# A nanobody against a helicase, side chain by side chain

Target, a helicase or one domain of it: MSRPFARNRASDARQLARLIRTGTKRTLKAARALREICEAYGVHLPELRVRQGRITLGACRVDDAVRLARLLGAPSPGPDVPDADAVRDLLVQAFSAATGGGTLDVSVREKASDVVELGALDARAARRLIGALRF

Starting nanobody: ELQLVESGGGLVQAGGSLTVSCAASGFTLSNYNSGWSRQAPGKERELVAGITFPGTAGYADTVKGRFTISRDNAKNTLYLQMNSLKPEDTAMYYCARVERGLGALLLGAYWGQGTQVTVSG

The site combined helical target residues, including Y41, R67, R70, L71 and A132, with the target's tail, R134 and F135. The nanobody's CDR1 and CDR2 loops faced the helical surface, while CDR3 and framework residue L47 met the tail. Numbering is sequential along each chain and follows no antibody scheme.

All complexes were modeled, so structures and binding outcomes alike were predictions rather than measurements. Each round made two replacements in the reference, the best nanobody so far.

## The loops around target R70 and L71

Round 1 made S30→R and F53→L. Binder S30 had grazed target R70, and F53 had rested against target R67, R70 and L71. The variant ranked far worse and could not be placed reliably on the target. Losing the broad aromatic face may have mattered, though neither replacement was tested alone.

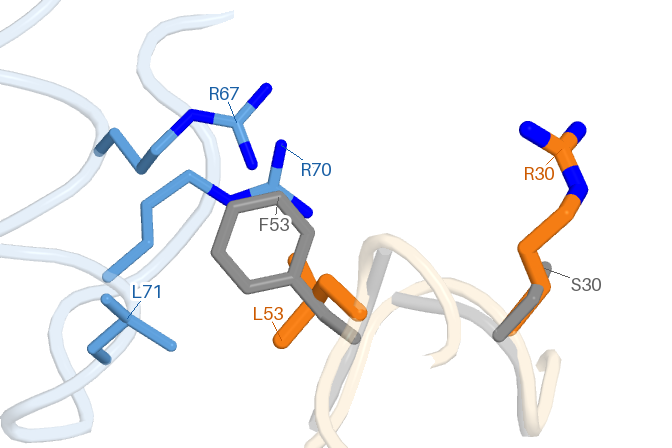
F53→L and S30→R overlaid on the earlier pose, with old side chains gray, new ones orange, and target R67, R70 and L71 blue. Dashes in these pictures mark polar contacts in a single prediction; the text goes by what most predictions agree on, which may be fewer bonds.

Round 2 paired T52→V with R100→G. Binder T52 had packed against target Y41 and L71, while R100 had skimmed target L71, L72, G73, A97 and A98. Predicted affinity was far lower, with no dependable pose to show why.

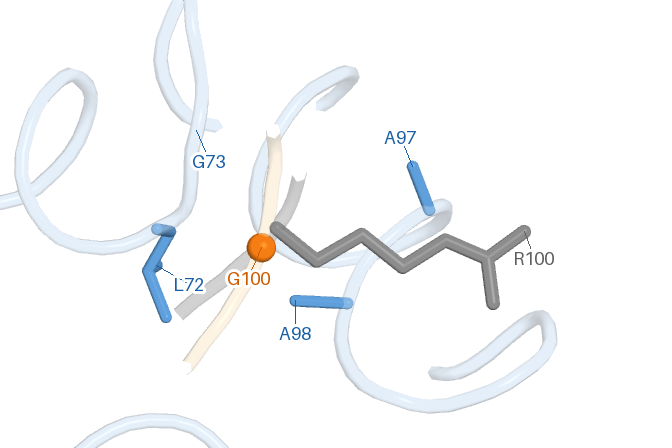
R100→G overlaid on the earlier pose, near target L72, G73, A97 and A98.

Round 3 tried Y59→K and G103→Y. Binder Y59 had brushed target F135, and G103 had formed backbone hydrogen bonds with target A132 and R134. The pair scored far below the reference, and its placement was uncertain. Backbone pairing needs a close approach, which a ring at 103 could have obstructed.

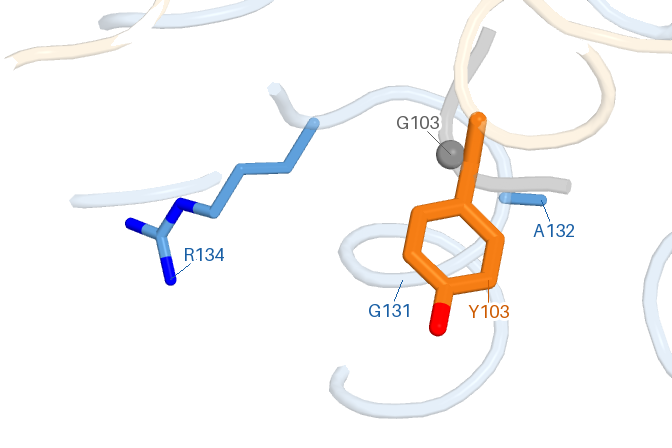
G103→Y beside target G131, A132 and R134.

Round 4 combined F53→Y, at the ring lying on target R67, R70 and L71, with G103→A, at the backbone bonds to target A132 and R134. It ranked worse and yielded no trustworthy pose. Adding just a hydroxyl and a methyl may have crowded either site.

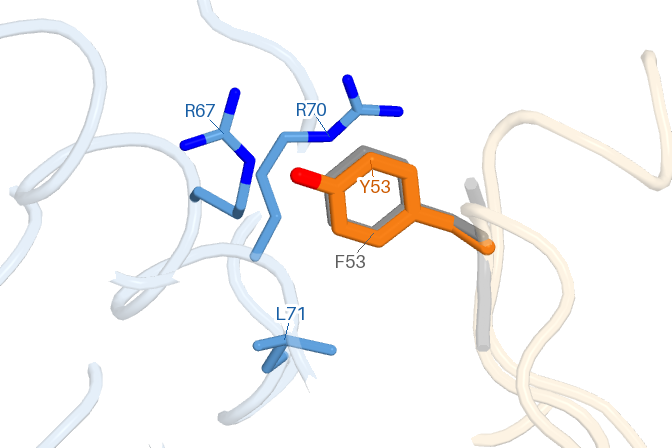
F53→Y beside target R67, R70 and L71.

Round 5 repeated F53→Y alongside R100→L, where arginine had lightly touched the patch around target G73 and A97. This came out far behind in the prediction. Without a reliable pose, the cause remained open.

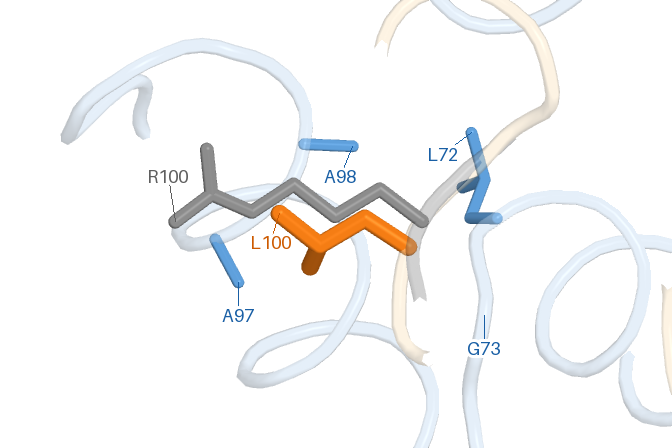
R100→L near target L72, G73, A97 and A98.

Round 6 made N31→D and R100→G. Binder N31 had only grazed target R70, and R100 had lain loosely by target G73. The variant ranked better and became the reference. D31 formed a salt bridge and a backbone hydrogen bond with target R70, G100 made only faint contact, and binder L105 gained packing on target F135. Charge pairing plausibly helped, as might removing an arginine near an arginine-rich surface.

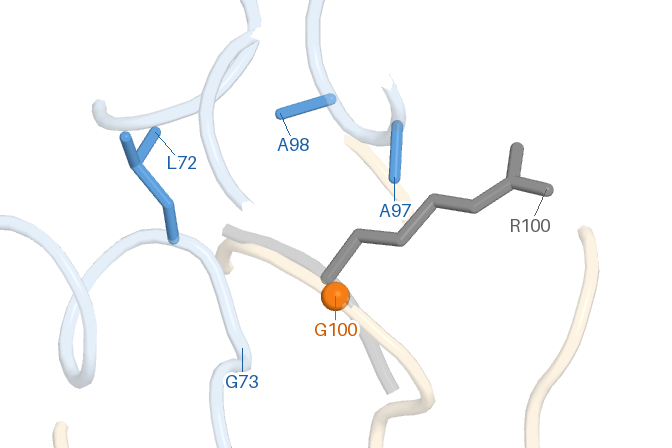
R100→G near target L72, G73, A97 and A98.

## CDR2 and target Y41 and R67

Round 7 joined T52→V, at the contact with target Y41 and L71, to G58→R, where glycine had scarcely reached target F135. It scored far below the new reference, and no clear pose emerged. Valine resembles threonine in shape but lacks its hydroxyl, which might have supported the loop.

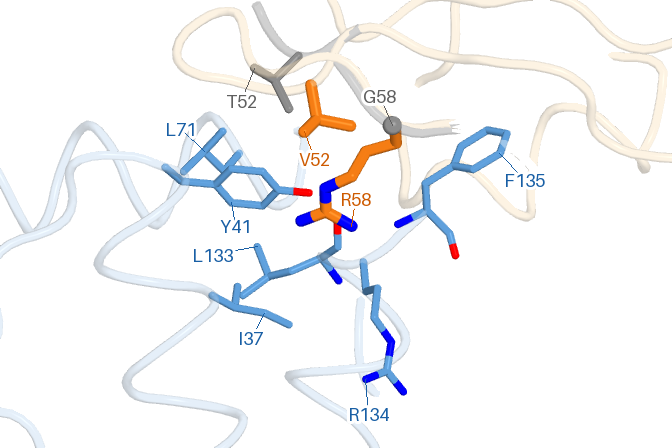
G58→R and T52→V overlaid on the earlier pose, near target Y41, L71 and F135.

Round 8 introduced G50→P and F53→M. Binder G50 had brushed target F135, and F53 had covered target R67, R70 and L71. Predicted affinity was much lower, with the binding geometry unresolved. Proline may have distorted the backbone, or flexible methionine may have substituted poorly for a flat ring.

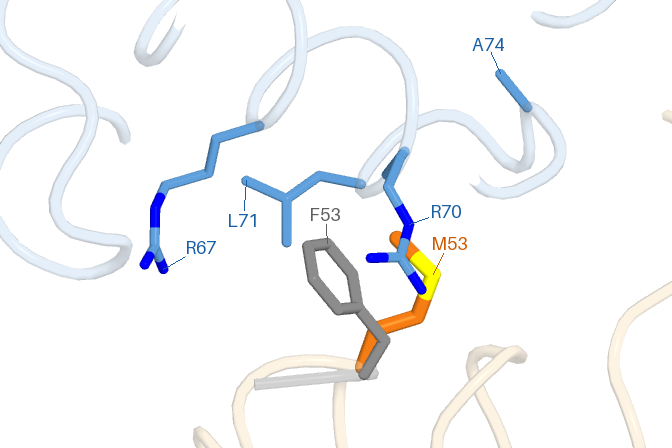
F53→M overlaid on the earlier pose, beside target R67, R70 and L71.

Round 9 made P54→D and T56→I. Binder P54 had leaned on target R67 and L71, and T56 on target Y41. The pair came out ahead in the prediction and was carried forward. D54 formed a salt bridge with target R67, while I56 kept the contact with target Y41, probably offering the ring more nonpolar surface. These changes apparently outweighed losing binder D31's salt bridge to target R70 and binder G101's backbone bond to target L72.

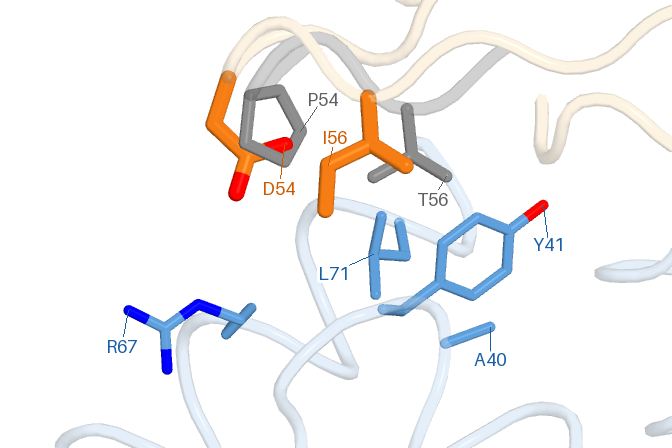
P54→D and T56→I beside target A40, Y41, R67 and L71.

## CDR3 and the neighboring loops

Round 10 tested D31→Y and G100→W. Binder D31 had held a backbone hydrogen bond to target R70, and G100 had skimmed target L71, L72 and G73. The design ranked far worse. W100 packed on target A97, and Y31 lost the hydrogen bond, although binder N33 gained one to target R70. The new contacts seemingly could not offset the lost bond or the added bulk.

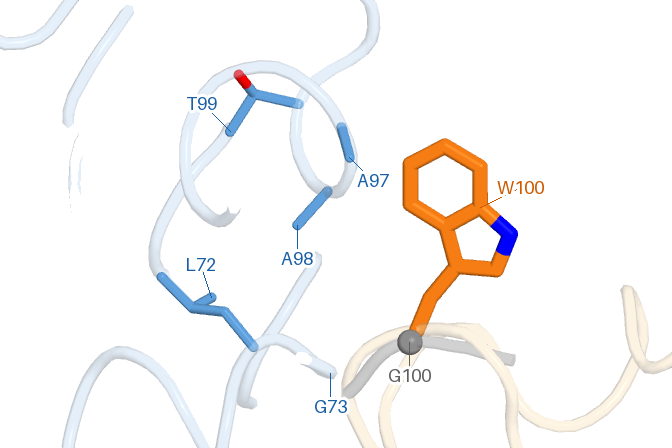
G100→W near target L72, G73 and A97.

Round 11 made I56→T and L102→I, at residues that had packed on target Y41 and F135, respectively. Predicted affinity was far lower. T56 still met target Y41, but I102 shifted to target L133. Hydrogen bonds appeared from binder N33, G101 and I102 to the backbone of target R70, L72 and A132, respectively. Poorer nonpolar coverage of the target's rings may have outweighed them.

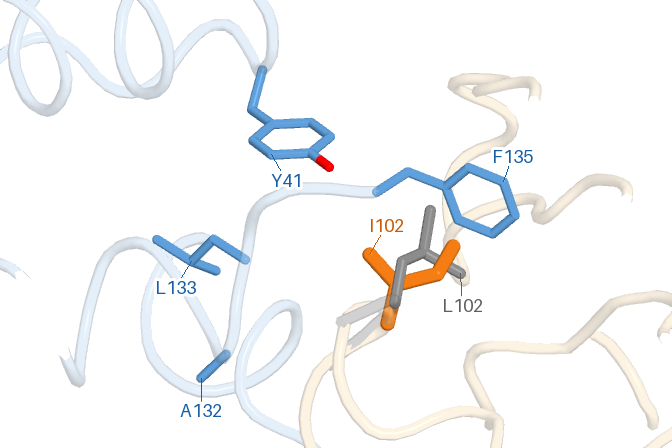
L102→I among target Y41, A132, L133 and F135.

Round 12 altered the same contacts with target Y41 and F135 through I56→V and L102→F. It scored below the reference. V56 stayed on target Y41, F102 reached both rings and bonded to target A132's backbone, and binder N33 bonded to target R70. These contacts did not explain the loss.

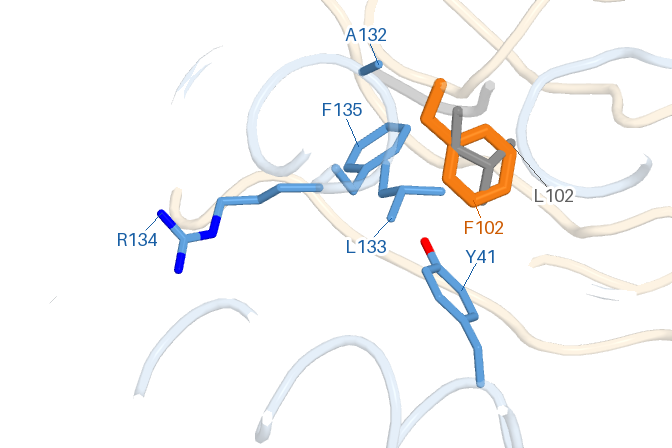
L102→F among target Y41, A132 and F135.

Round 13 revisited F53→Y and G103→A. In this reference, binder F53 had rested on target R70 and L71, and G103 had paired with target A132's backbone. The variant came out far behind in the prediction and again lacked a convincing pose, suggesting that at least one position had little spare room.

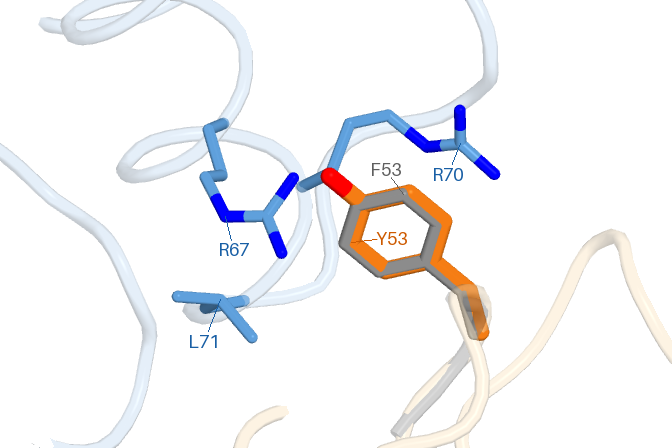
F53→Y beside target R67, R70 and L71.

Round 14 combined T52→V and I56→Y. Both original residues had touched target Y41, with T52 also meeting target L71. The result ranked far worse. V52 retained only target L71, while Y56 spread over target A40 and Y41, perhaps displacing its neighbor.

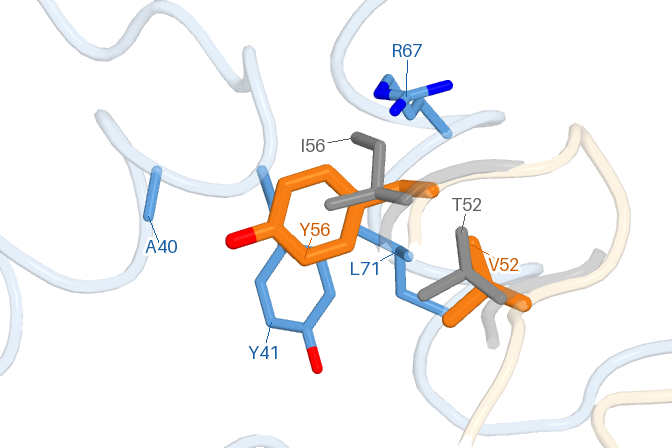
I56→Y and T52→V beside target A40, Y41 and L71.

Round 15 made G100→D and G101→A. Both glycines had lightly touched target L71, L72 and G73, and G101 also target A132. Predicted affinity was much lower, and the pose was uncertain. The loop may have needed backbone angles that glycine adopts most easily.

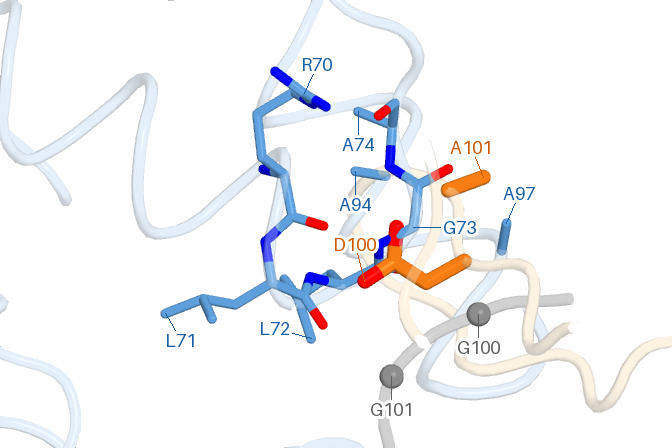
G100→D and G101→A overlaid on the earlier pose, near target L71, L72 and G73.

Round 16 paired I56→T, at the contact with target Y41, with G100→Y, where glycine had grazed target L71 through G73. It scored far below the reference and could not be positioned reliably. Reduced nonpolar surface at 56 and crowding at 100 were both plausible causes.

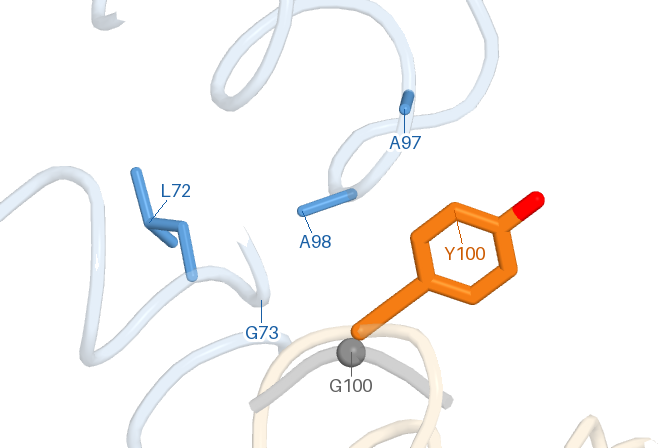
G100→Y near target L72, G73, A97 and A98.

## CDR2 along target Y41, L71 and F135

Round 17 made G58→R and L107→T. Binder G58 had scarcely reached target F135, and L107 had made no lasting target contact. Predicted affinity was higher, and both replacements entered the reference. R58 packed on target Y41 and F135, while T107 still had no steady partner. Arginine's long chain and flat, charged tip suit aromatic rings, making it the likelier contributor. Its different outcome in round 7 may have reflected the accompanying T52→V or the earlier CDR2 sequence.

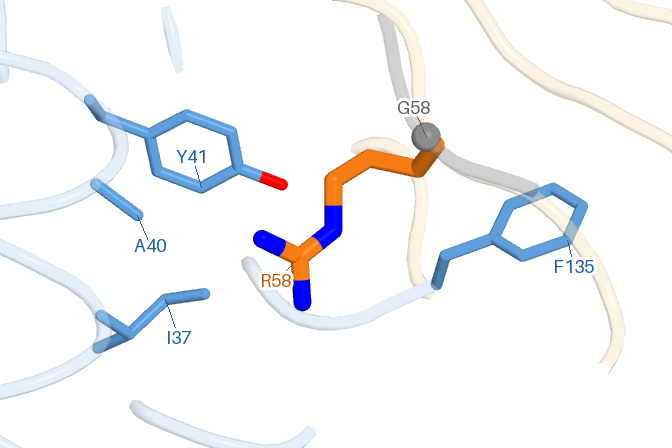
G58→R among target I37, A40, Y41 and F135.

Round 18 tried T52→V and D54→V. Binder T52 had packed on target Y41 and L71, whereas D54 by then only brushed target R67 and L71. The variant ranked worse. V52 kept both partners and V54 grazed target R67, so the contacts offered little explanation.

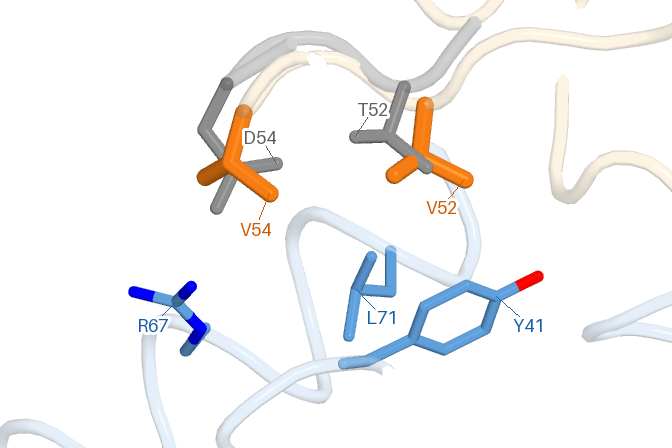
T52→V and D54→V beside target Y41, R67 and L71.

## The whole interface

The best design came from round 17 and ranked far better than the start. It carried N31→D, P54→D, T56→I, G58→R, R100→G and L107→T.

Final nanobody: ELQLVESGGGLVQAGGSLTVSCAASGFTLSDYNSGWSRQAPGKERELVAGITFDGIARYADTVKGRFTISRDNAKNTLYLQMNSLKPEDTAMYYCARVEGGLGALLTGAYWGQGTQVTVSG

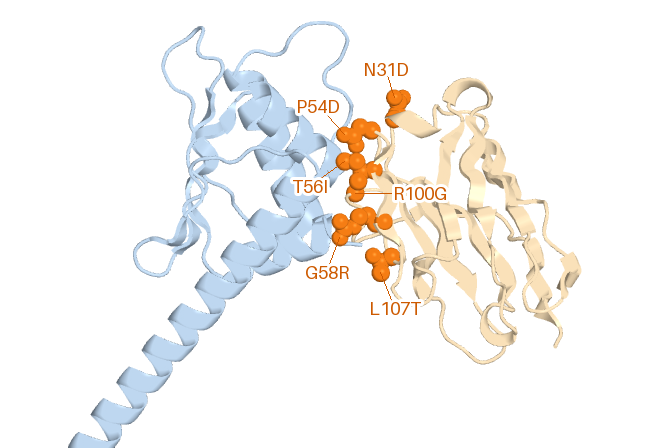
The final complex, with the target pale blue, the binder pale orange and side chains changed from the start as orange spheres.

The predictions favored a binder that covered the target's two rings: T52, nonpolar I56 and long R58 on target Y41, and R58 with L47, L102 and L105 on target F135. They also favored aromatic F53 against target R70 and L71, whose hydrogen bonds came from binder D31 and N33. Aspartates at binder positions 31 and 54 accompanied gains near the target's arginines, although neither salt bridge persisted in the final model.

In CDR3, the predictions favored glycines at 100, 101 and 103, with binder residues 101 to 103 pairing backbone to backbone with target L72, A132 and R134. Since replacements came in pairs, individual blame remained uncertain. Still, the predictions argued against enlarging those glycines, replacing F53 or L102, putting valine at 52, or exchanging I56 for a smaller or aromatic side chain.